# Editing a minibinder against an HTH arsR-type domain-containing protein

Target, from Planctomycetota: MNKCSHSYTETIFDMEMLLYKKQAAMAKAIGHPIRIAALEFVAGGEQCVCDIAEAVGTERSNLSKHLSVMVNAGVLASRKDGLKVMYRVKTPCVVRFLDCLKDCLKEQAAEQRKILDAMG

Starting binder: MRELVEKARRTLEEGREVLGDPDRAFQKAVGLRWWAKVLISKARRRGSAPPEYRELMGELRAWVERAKASGDPYVRKAAEELEAVLAQA

Backbone model:
């Protein structure tokens, strides 16, 4: 069998690769401790940049760079409210994804505890 | 401190109707955990807190009890994590 369906297969692969690129971009946008913390804080409701900076414990200019990364990736949305910039979660599924990662880390820690206890 | 308590209360007040929506309830619990951490830390640094702080902590605990009764496992888990933070208050 030659690869006569190569064009069709390439089309399907190209579409899948476009999806993977978008998934990777979203994952990269949330892949930073400051961004994870900010995202979790904002998950409960729209917040201004100053409150986010205080909650996360970072300088406002540093935070603004991180929030821009998430806005550009479509994870957060921003709006002006007078002189303040407000941020909200645009893709709430990402918060649940991060929670799943936390569960994975808890499982890893629990397994390590069992190993240490068995060595006793 | 009073301003931070008012901001946290607004976040909580949106939570009553969201308990019927597991996705929104989960998100609310995650965000309220952060508010609780901020308020507890601030109260400890000041060595005092206004009466509104203790009132809000009680309302958060009441919300947690309702969220722990959720049929959604992610909501229950997030509520338990919030409860653990509130125990430090």
């Amino acid at each position: 069998m030659n690869k006569c369906s190569h064009s069709y297969t390439e089309t399907i692969f190209d579409m899948e690769m476009l999806l993977y690129k978008k998934q990777a971009a979203m994952a990269k946008a949330i892949g930073h401790p400051i961004r994870i913390a900010a995202l979790e804080f904002v998950a409960g409701g729209e917040q201004c940049v100053c409150d986010i900076a205080e909650a996360v414990g970072t300088e406002r200019s540093n935070l603004s760079k991180h929030l821009s990364v998430m806005v550009n990736a479509g994870v957060l949305a921003s709006r002006k409210d007078g002189l303040k910039v407000m941020y909200r979660v645009k893709t709430p599924c990402v918060v649940r994804f991060l929670d799943c990662l936390k569960d994975c880390l808890k499982e890893q820690a629990a397994e390590q505890r069992k190993i240490l206890d068995a060595m006793g | 401190m009073r301003e931070l308590v008012e901001k946290a209360r607004r976040t909580l007040e949106e939570g009553r109707e969201v308990l019927g929506d597991p996705d929104r309830a989960f998100q609310k619990a995650v965000g309220l955990r952060w508010w609780a951490k901020v308020l507890i830390s601030k109260a400890r640094r000041r060595g005092s807190a206004p009466p509104e702080y203790r009132e809000l902590m009680g309302e958060l605990r009441a919300w947690v009890e309702r969220a722990k009764a959720s049929g959604d496992p992610y909501v229950r888990k997030a509520a338990e994590e919030l409860e653990a933070v509130l125990a430090q208050a």

All structures and binding effects here are computed and scored by a model, not measured.

## Round 1: p.Glu14Asp, p.Phe26Tyr, p.Gln27Arg and p.Val38Arg

How do these edits compare with the starting binder, the first parent sequence?

Prediction: The variant is inferior by the score and cannot be placed reliably. In the parent sequence, helix 2 rests Phe26 on target Val95, Arg96 and Asp99, Gln27 on target Ala43 and Pro92, and Val38 on target Ala55. Binder Glu14 has no steady contact. Arginines may suit the nonpolar spots poorly, but no edit is isolated.

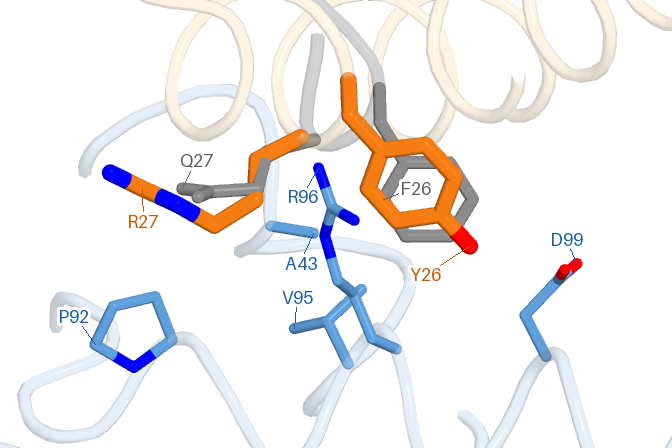
Edits p.Gln27Arg and p.Phe26Tyr near target Ala43, Pro92, Val95, Arg96 and Asp99, with old side chains gray, new ones orange and target residues blue. Throughout, dashed lines are the polar contacts of just the one model drawn; the text counts only contacts that most of the models share.

## Round 2: p.Trp35Tyr

What does a smaller aromatic side chain do in helix 2?

Prediction: It is computed to be strongly unfavorable, with no dependable pose. Binder Trp35 lies against target Phe41, and tyrosine may cover that ring less well.

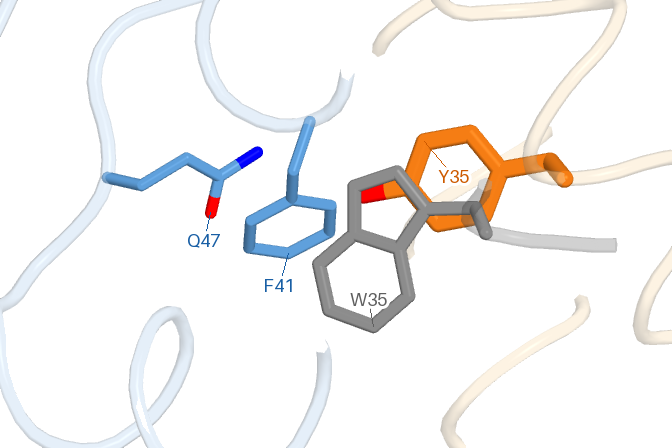
Edit p.Trp35Tyr near target Phe41 and Gln47.

## Round 3: p.Gln27Trp and p.Glu81Asp

What follows from enlarging one side chain and shortening another?

Prediction: The pair is expected to diminish binding greatly, leaving the pose uncertain. Tryptophan may crowd target Ala43 and Pro92. In binder helix 4, aspartate may fall short of target Lys102 and Lys106, the salt-bridge partners of Glu81. Either edit could be responsible.

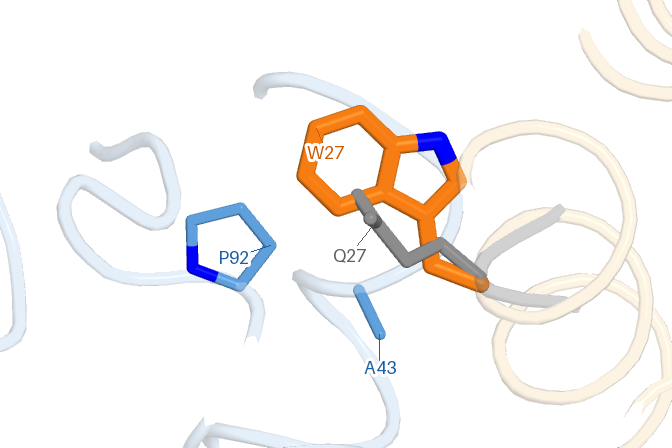
Edit p.Gln27Trp near target Ala43 and Pro92.

## Round 4: p.Phe26Tyr and p.Arg33Lys

How do two conservative edits fare?

Prediction: By the score they are inferior, and no reliable pose emerges. Binder Arg33 forms a salt bridge with target Glu40; lysine keeps the charge but has less reach. Its effect cannot be separated from that of the hydroxyl added at binder position 26.

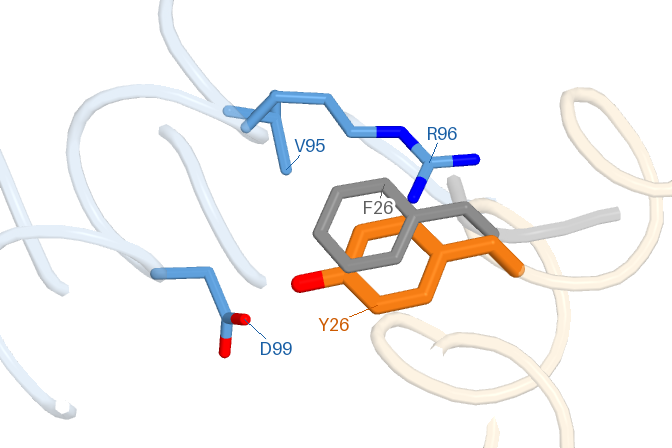
Edit p.Phe26Tyr near target Val95, Arg96 and Asp99.

## Round 5: p.Lys28Tyr

What happens when a ring replaces a charge in helix 2?

Prediction: The edit is expected to boost binding and enters the parent sequence. Binder Lys28 touches target Gly44 and hydrogen-bonds to its backbone; Tyr28 keeps only the packing. Glycine leaves the backbone exposed, which plausibly suits a flat ring.

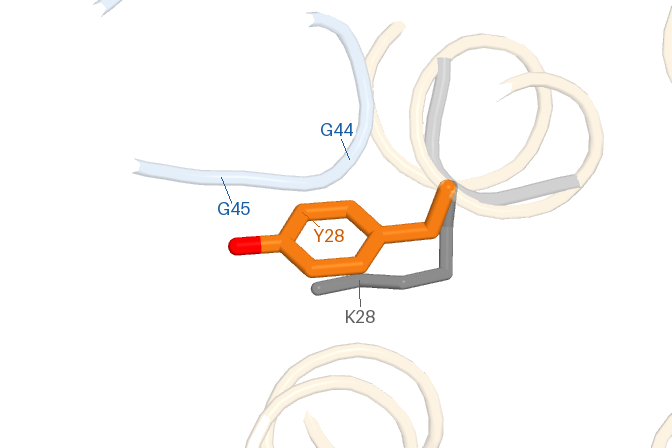
Edit p.Lys28Tyr near target Gly44 and Gly45.

## Round 6: p.Trp35Tyr

How does this edit behave alongside Tyr28?

Prediction: It is computed to be unfavorable, so Trp35 stays. Binder Tyr35 still meets target Phe41, and trades packing on target Gln47 for a hydrogen bond. Elsewhere, binder Thr11 and Asp23 gain contacts with target Gly44 and Pro92, respectively. However, binder Arg33 loses its salt bridge to target Glu40, and packing on target Ala37 and Asp51 is lost. The larger ring may help seat the whole helix.

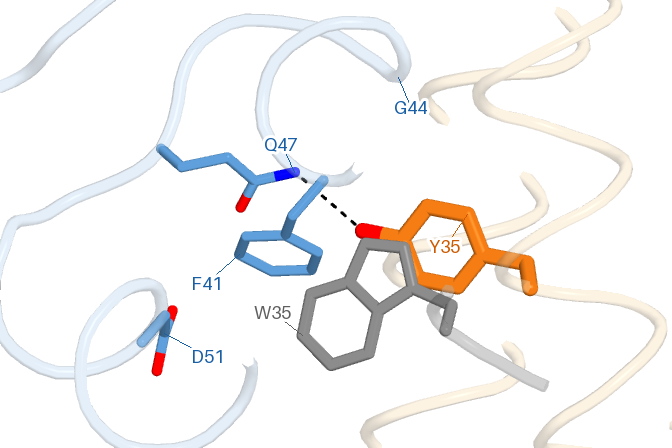
Edit p.Trp35Tyr near target Phe41, Gly44, Gln47 and Asp51.

## Round 7: p.Gly31Tyr

What if a helix 2 glycine gains a side chain?

Prediction: The variant is far inferior by the score and has no trustworthy pose. Binder Gly31 only grazes target Glu40, Phe41 and Gly44. The helix probably passes too close here to leave room for a ring.

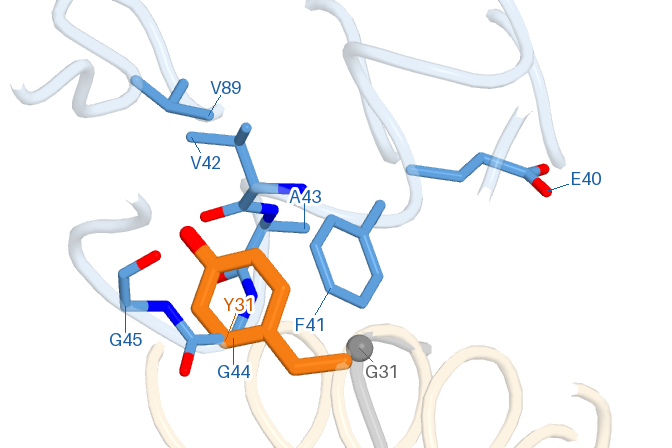
Edit p.Gly31Tyr, overlaid on the parent sequence's pose, near target Glu40, Phe41, Ala43 and Gly44.

## Round 8: p.Gln27Leu, p.Val30Arg, p.Tyr74Trp and p.Lys77Tyr

What comes of editing helices 2 and 4 together?

Prediction: The set is computed to be highly unfavorable, and its placement is unresolved. Binder Val30 fits against target Glu40, Ala43 and Val95, where arginine may be too bulky. Tyrosine cannot replace the salt bridges from binder Lys77 to target Asp99 and Asp103. Binder Gln27 and Tyr74, which touch target Ala43 and Arg96 respectively, change too, so the cause remains open.

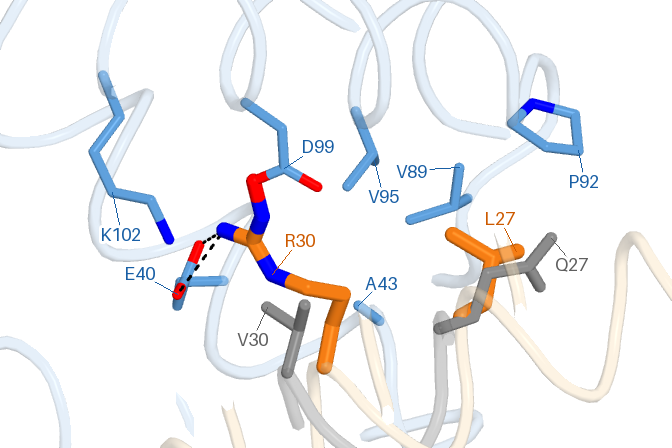
Edits p.Val30Arg and p.Gln27Leu near target Glu40, Ala43, Pro92 and Val95.

## Round 9: p.Trp34Phe and p.Trp35Tyr

What is the effect of shrinking both neighboring tryptophans?

Prediction: Modelled binding diminishes sharply, with no credible pose. Binder Trp34 covers target Ala37, Glu40, Phe41 and Ala55 and donates a hydrogen bond to Glu40, which phenylalanine cannot do. Since p.Trp35Tyr is unfavorable alone, the share of p.Trp34Phe is unknown.

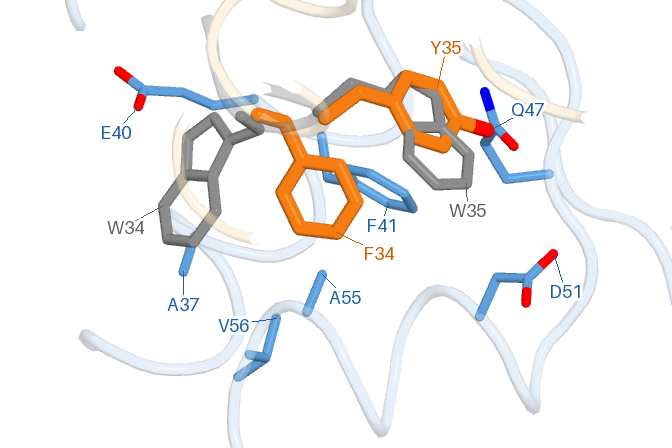
Edits p.Trp34Phe and p.Trp35Tyr, overlaid on the parent sequence's pose, near target Ala37, Glu40, Phe41, Gln47 and Ala55.

## Round 10: p.Lys7Tyr

How does a ring in place of lysine fare in helix 1?

Prediction: It is markedly inferior by the score, and the pose is uncertain. The edit removes the salt bridge between binder Lys7 and target Asp51, though the ring's bulk could be what matters.

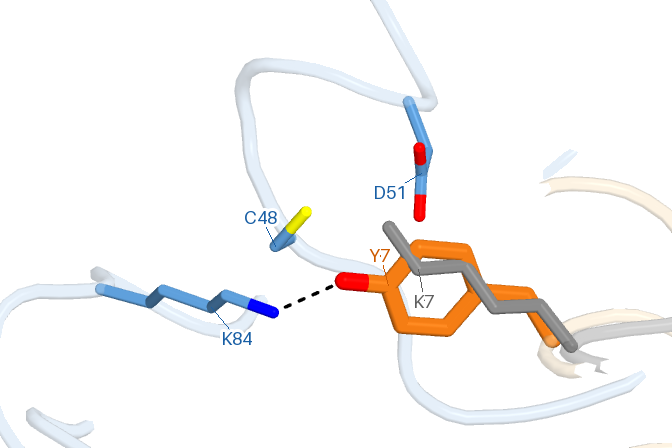
Edit p.Lys7Tyr near target Cys48, Asp51 and Lys84.

## Round 11: p.Val38Leu and p.Ser48Gly

What do a longer nonpolar side chain and a loop glycine bring?

Prediction: Together they are computed to be favorable, and both join the parent sequence. Binder Val38 touches target Ala55, whereas Leu38 also reaches target Glu54. Binder position 48 has no steady contact before or after. Leucine's reach is the likelier explanation, although it is not tested alone.

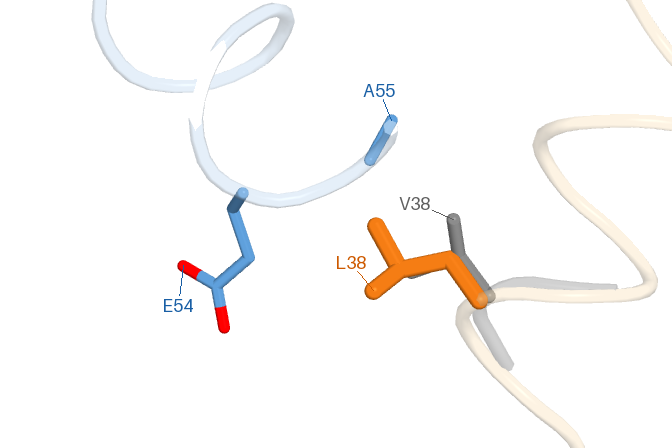
Edit p.Val38Leu near target Glu54 and Ala55.

## Round 12: p.Gln27Leu and p.Trp34Gln

What if one position becomes less polar and another more so?

Prediction: This variant is superior by the score and becomes the parent sequence. Binder Leu27 loses a backbone hydrogen bond to target Gly44 but extends its packing from target Ala43 to Pro92 and Val95, a nonpolar patch suited to leucine. Binder Gln34 gives up target Ala37 and Ala55 while still touching Phe41 and hydrogen-bonding to Glu40. That bond may matter more than bulk, though the edits share the credit.

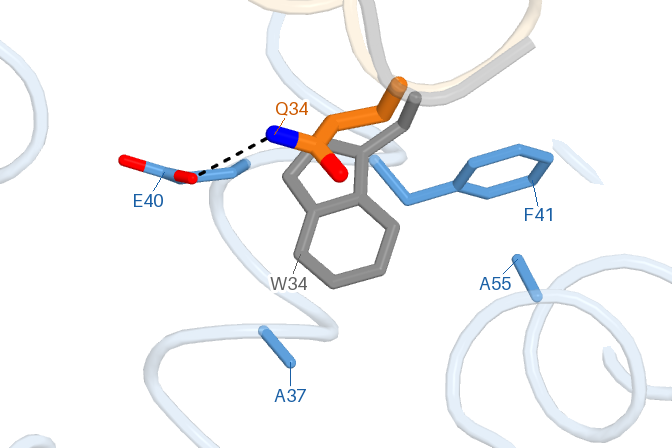
Edit p.Trp34Gln near target Ala37, Glu40, Phe41 and Ala55.

## Round 13: p.Lys7Pro, p.Phe26Tyr, p.Leu27Tyr and p.Tyr74Trp

How does a proline combine with these aromatic edits?

Prediction: The combination is expected to boost binding, and all its edits pass into the parent sequence. Binder Tyr27 leaves target Ala43, stays on Pro92 and Val95, and hydrogen-bonds to Arg96 and the Pro92 backbone; its own backbone bonds to target Gly44. Binder Tyr26 gives up target Val95, keeps Arg96 and hydrogen-bonds to Asp99. Where binder Tyr74 only brushes target Arg96, Trp74 lies across Arg96, Asp99 and Cys100. Binder Tyr28 also gains a hydrogen bond to the target Gly44 backbone.

Rings with polar groups seem to suit this mixed surface, although p.Phe26Tyr and p.Tyr74Trp also appear in inferior combinations and no edit is isolated. The gain comes despite lost salt bridges from binder Lys7 to target Asp51 and binder Asp23 to target Arg96. Loss of the Lys7 bridge alone therefore seems unlikely to explain round 10.

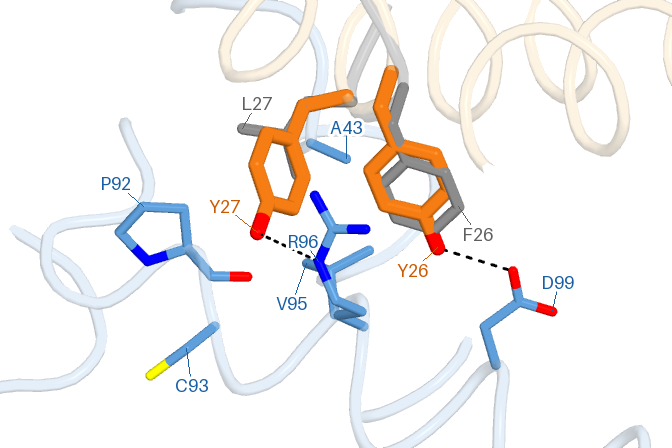
Edits p.Leu27Tyr and p.Phe26Tyr near target Ala43, Pro92, Val95, Arg96 and Asp99.

## Round 14: p.Tyr26Gln and p.Gln34Lys

What do flexible polar side chains do at these positions?

Prediction: They are computed to be very unfavorable, giving no reliable pose. The binder loses the Tyr26 ring against target Arg96. Binder Lys34 might pair with target Glu40, but adds positive charge beside binder Arg33 and near target Lys102. Either edit may contribute.

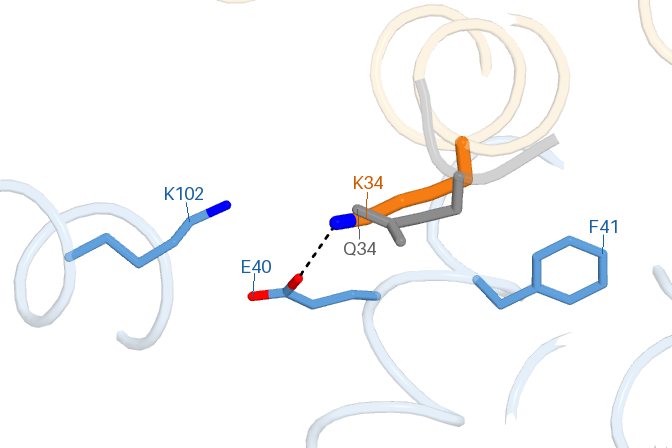
Edit p.Gln34Lys near target Glu40, Phe41 and Lys102.

## Round 15: p.Pro7Asn, p.Arg33Leu, p.Leu38Gly and p.Glu81Arg

How does the binder respond to edits spread across three helices?

Prediction: Expected binding diminishes steeply, and the pose is unresolved. Binder Pro7 hardly touches target Asp51, but the other edits remove the side chains that bridge to target Glu40 and Lys106 and pack on Glu54 and Ala55. Their individual costs are unknown.

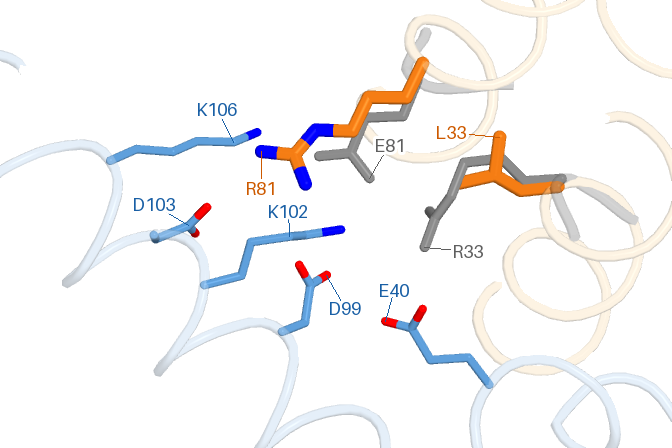
Edits p.Glu81Arg and p.Arg33Leu, overlaid on the parent sequence's pose, near target Glu40, Asp99, Lys102, Asp103 and Lys106.

## Round 16: p.Leu38Glu and p.Arg54Glu

What is the effect of adding glutamates?

Prediction: The result is far inferior by the score, without a dependable pose. Binder Glu38 would face target Glu54 and Ala55, suggesting repulsion and poorer packing. Binder Arg54, in helix 3, has no steady target contact, but an indirect effect is possible.

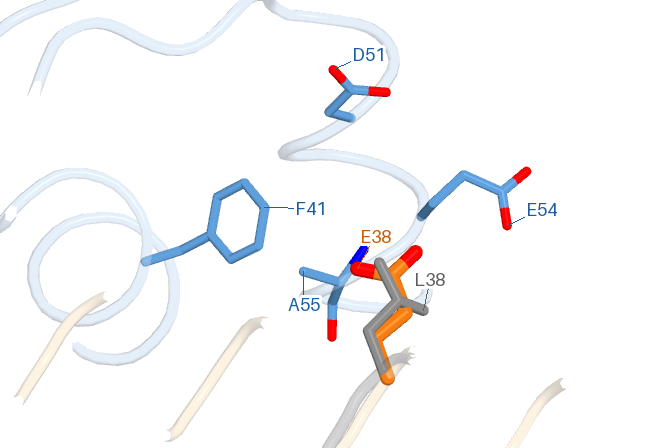
Edit p.Leu38Glu, overlaid on the parent sequence's pose, near target Phe41, Asp51, Glu54 and Ala55.

## Round 17: p.Tyr28Asn

What happens with a small amide at position 28?

Prediction: It is expected to diminish binding substantially. Binder Asn28 keeps the hydrogen bond to the target Gly44 backbone but loses the packing on Gly44 and Gly45. Binder Asp23 regains its salt bridge to target Arg96, which does not compensate. As in round 5, covering this loop appears to matter more than bonding to it.

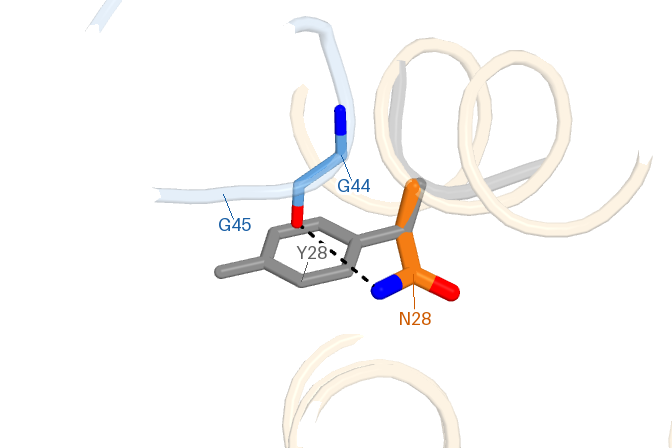
Edit p.Tyr28Asn near target Gly44 and Gly45.

## What this target wants from a binder

The best design comes from round 13. It is far superior to the start by the score, and its interface is modelled with confidence.

Final binder: MRELVEPARRTLEEGREVLGDPDRAYYYAVGLRQWAKLLISKARRRGGAPPEYRELMGELRAWVERAKASGDPWVRKAAEELEAVLAQA

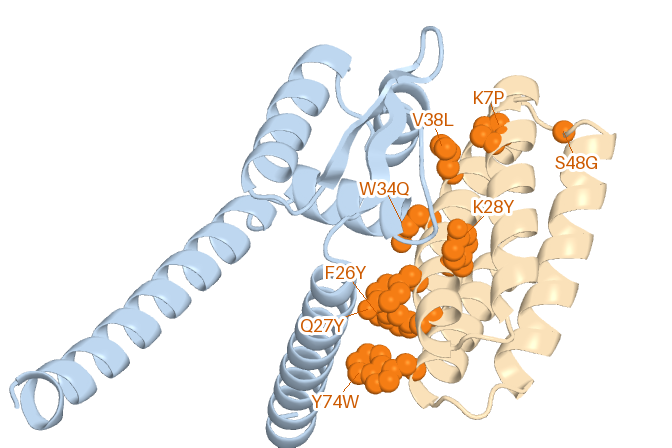
The final complex, with the target pale blue, the binder pale orange and side chains that differ from the start as orange spheres.

The predictions favor a binder whose helix 2 carries most of the interface. Single edits support Tyr28 over the target's Gly44–Gly45 loop, the broad Trp35 ring against target Phe41, and minimal bulk at binder position 31.

Combined edits point to polar aromatic side chains at binder positions 26, 27 and 74, along the target surface from Pro92 to Cys100. They also favor a neutral hydrogen-bond donor at position 34 for target Glu40, and leucine at position 38 against target Ala55. Binder Val30 supplies compact nonpolar packing on target Ala43 and Val95. Binder Arg33, Lys42, Lys77 and Glu81 complement target Glu40, Glu54, Asp99/Asp103 and Lys106, respectively, though none is tested alone.

The predictions discourage tyrosine at binder positions 7, 31 and 35 and asparagine at 28. Less certainly, they argue against charged side chains at 27, 30, 34 and 38.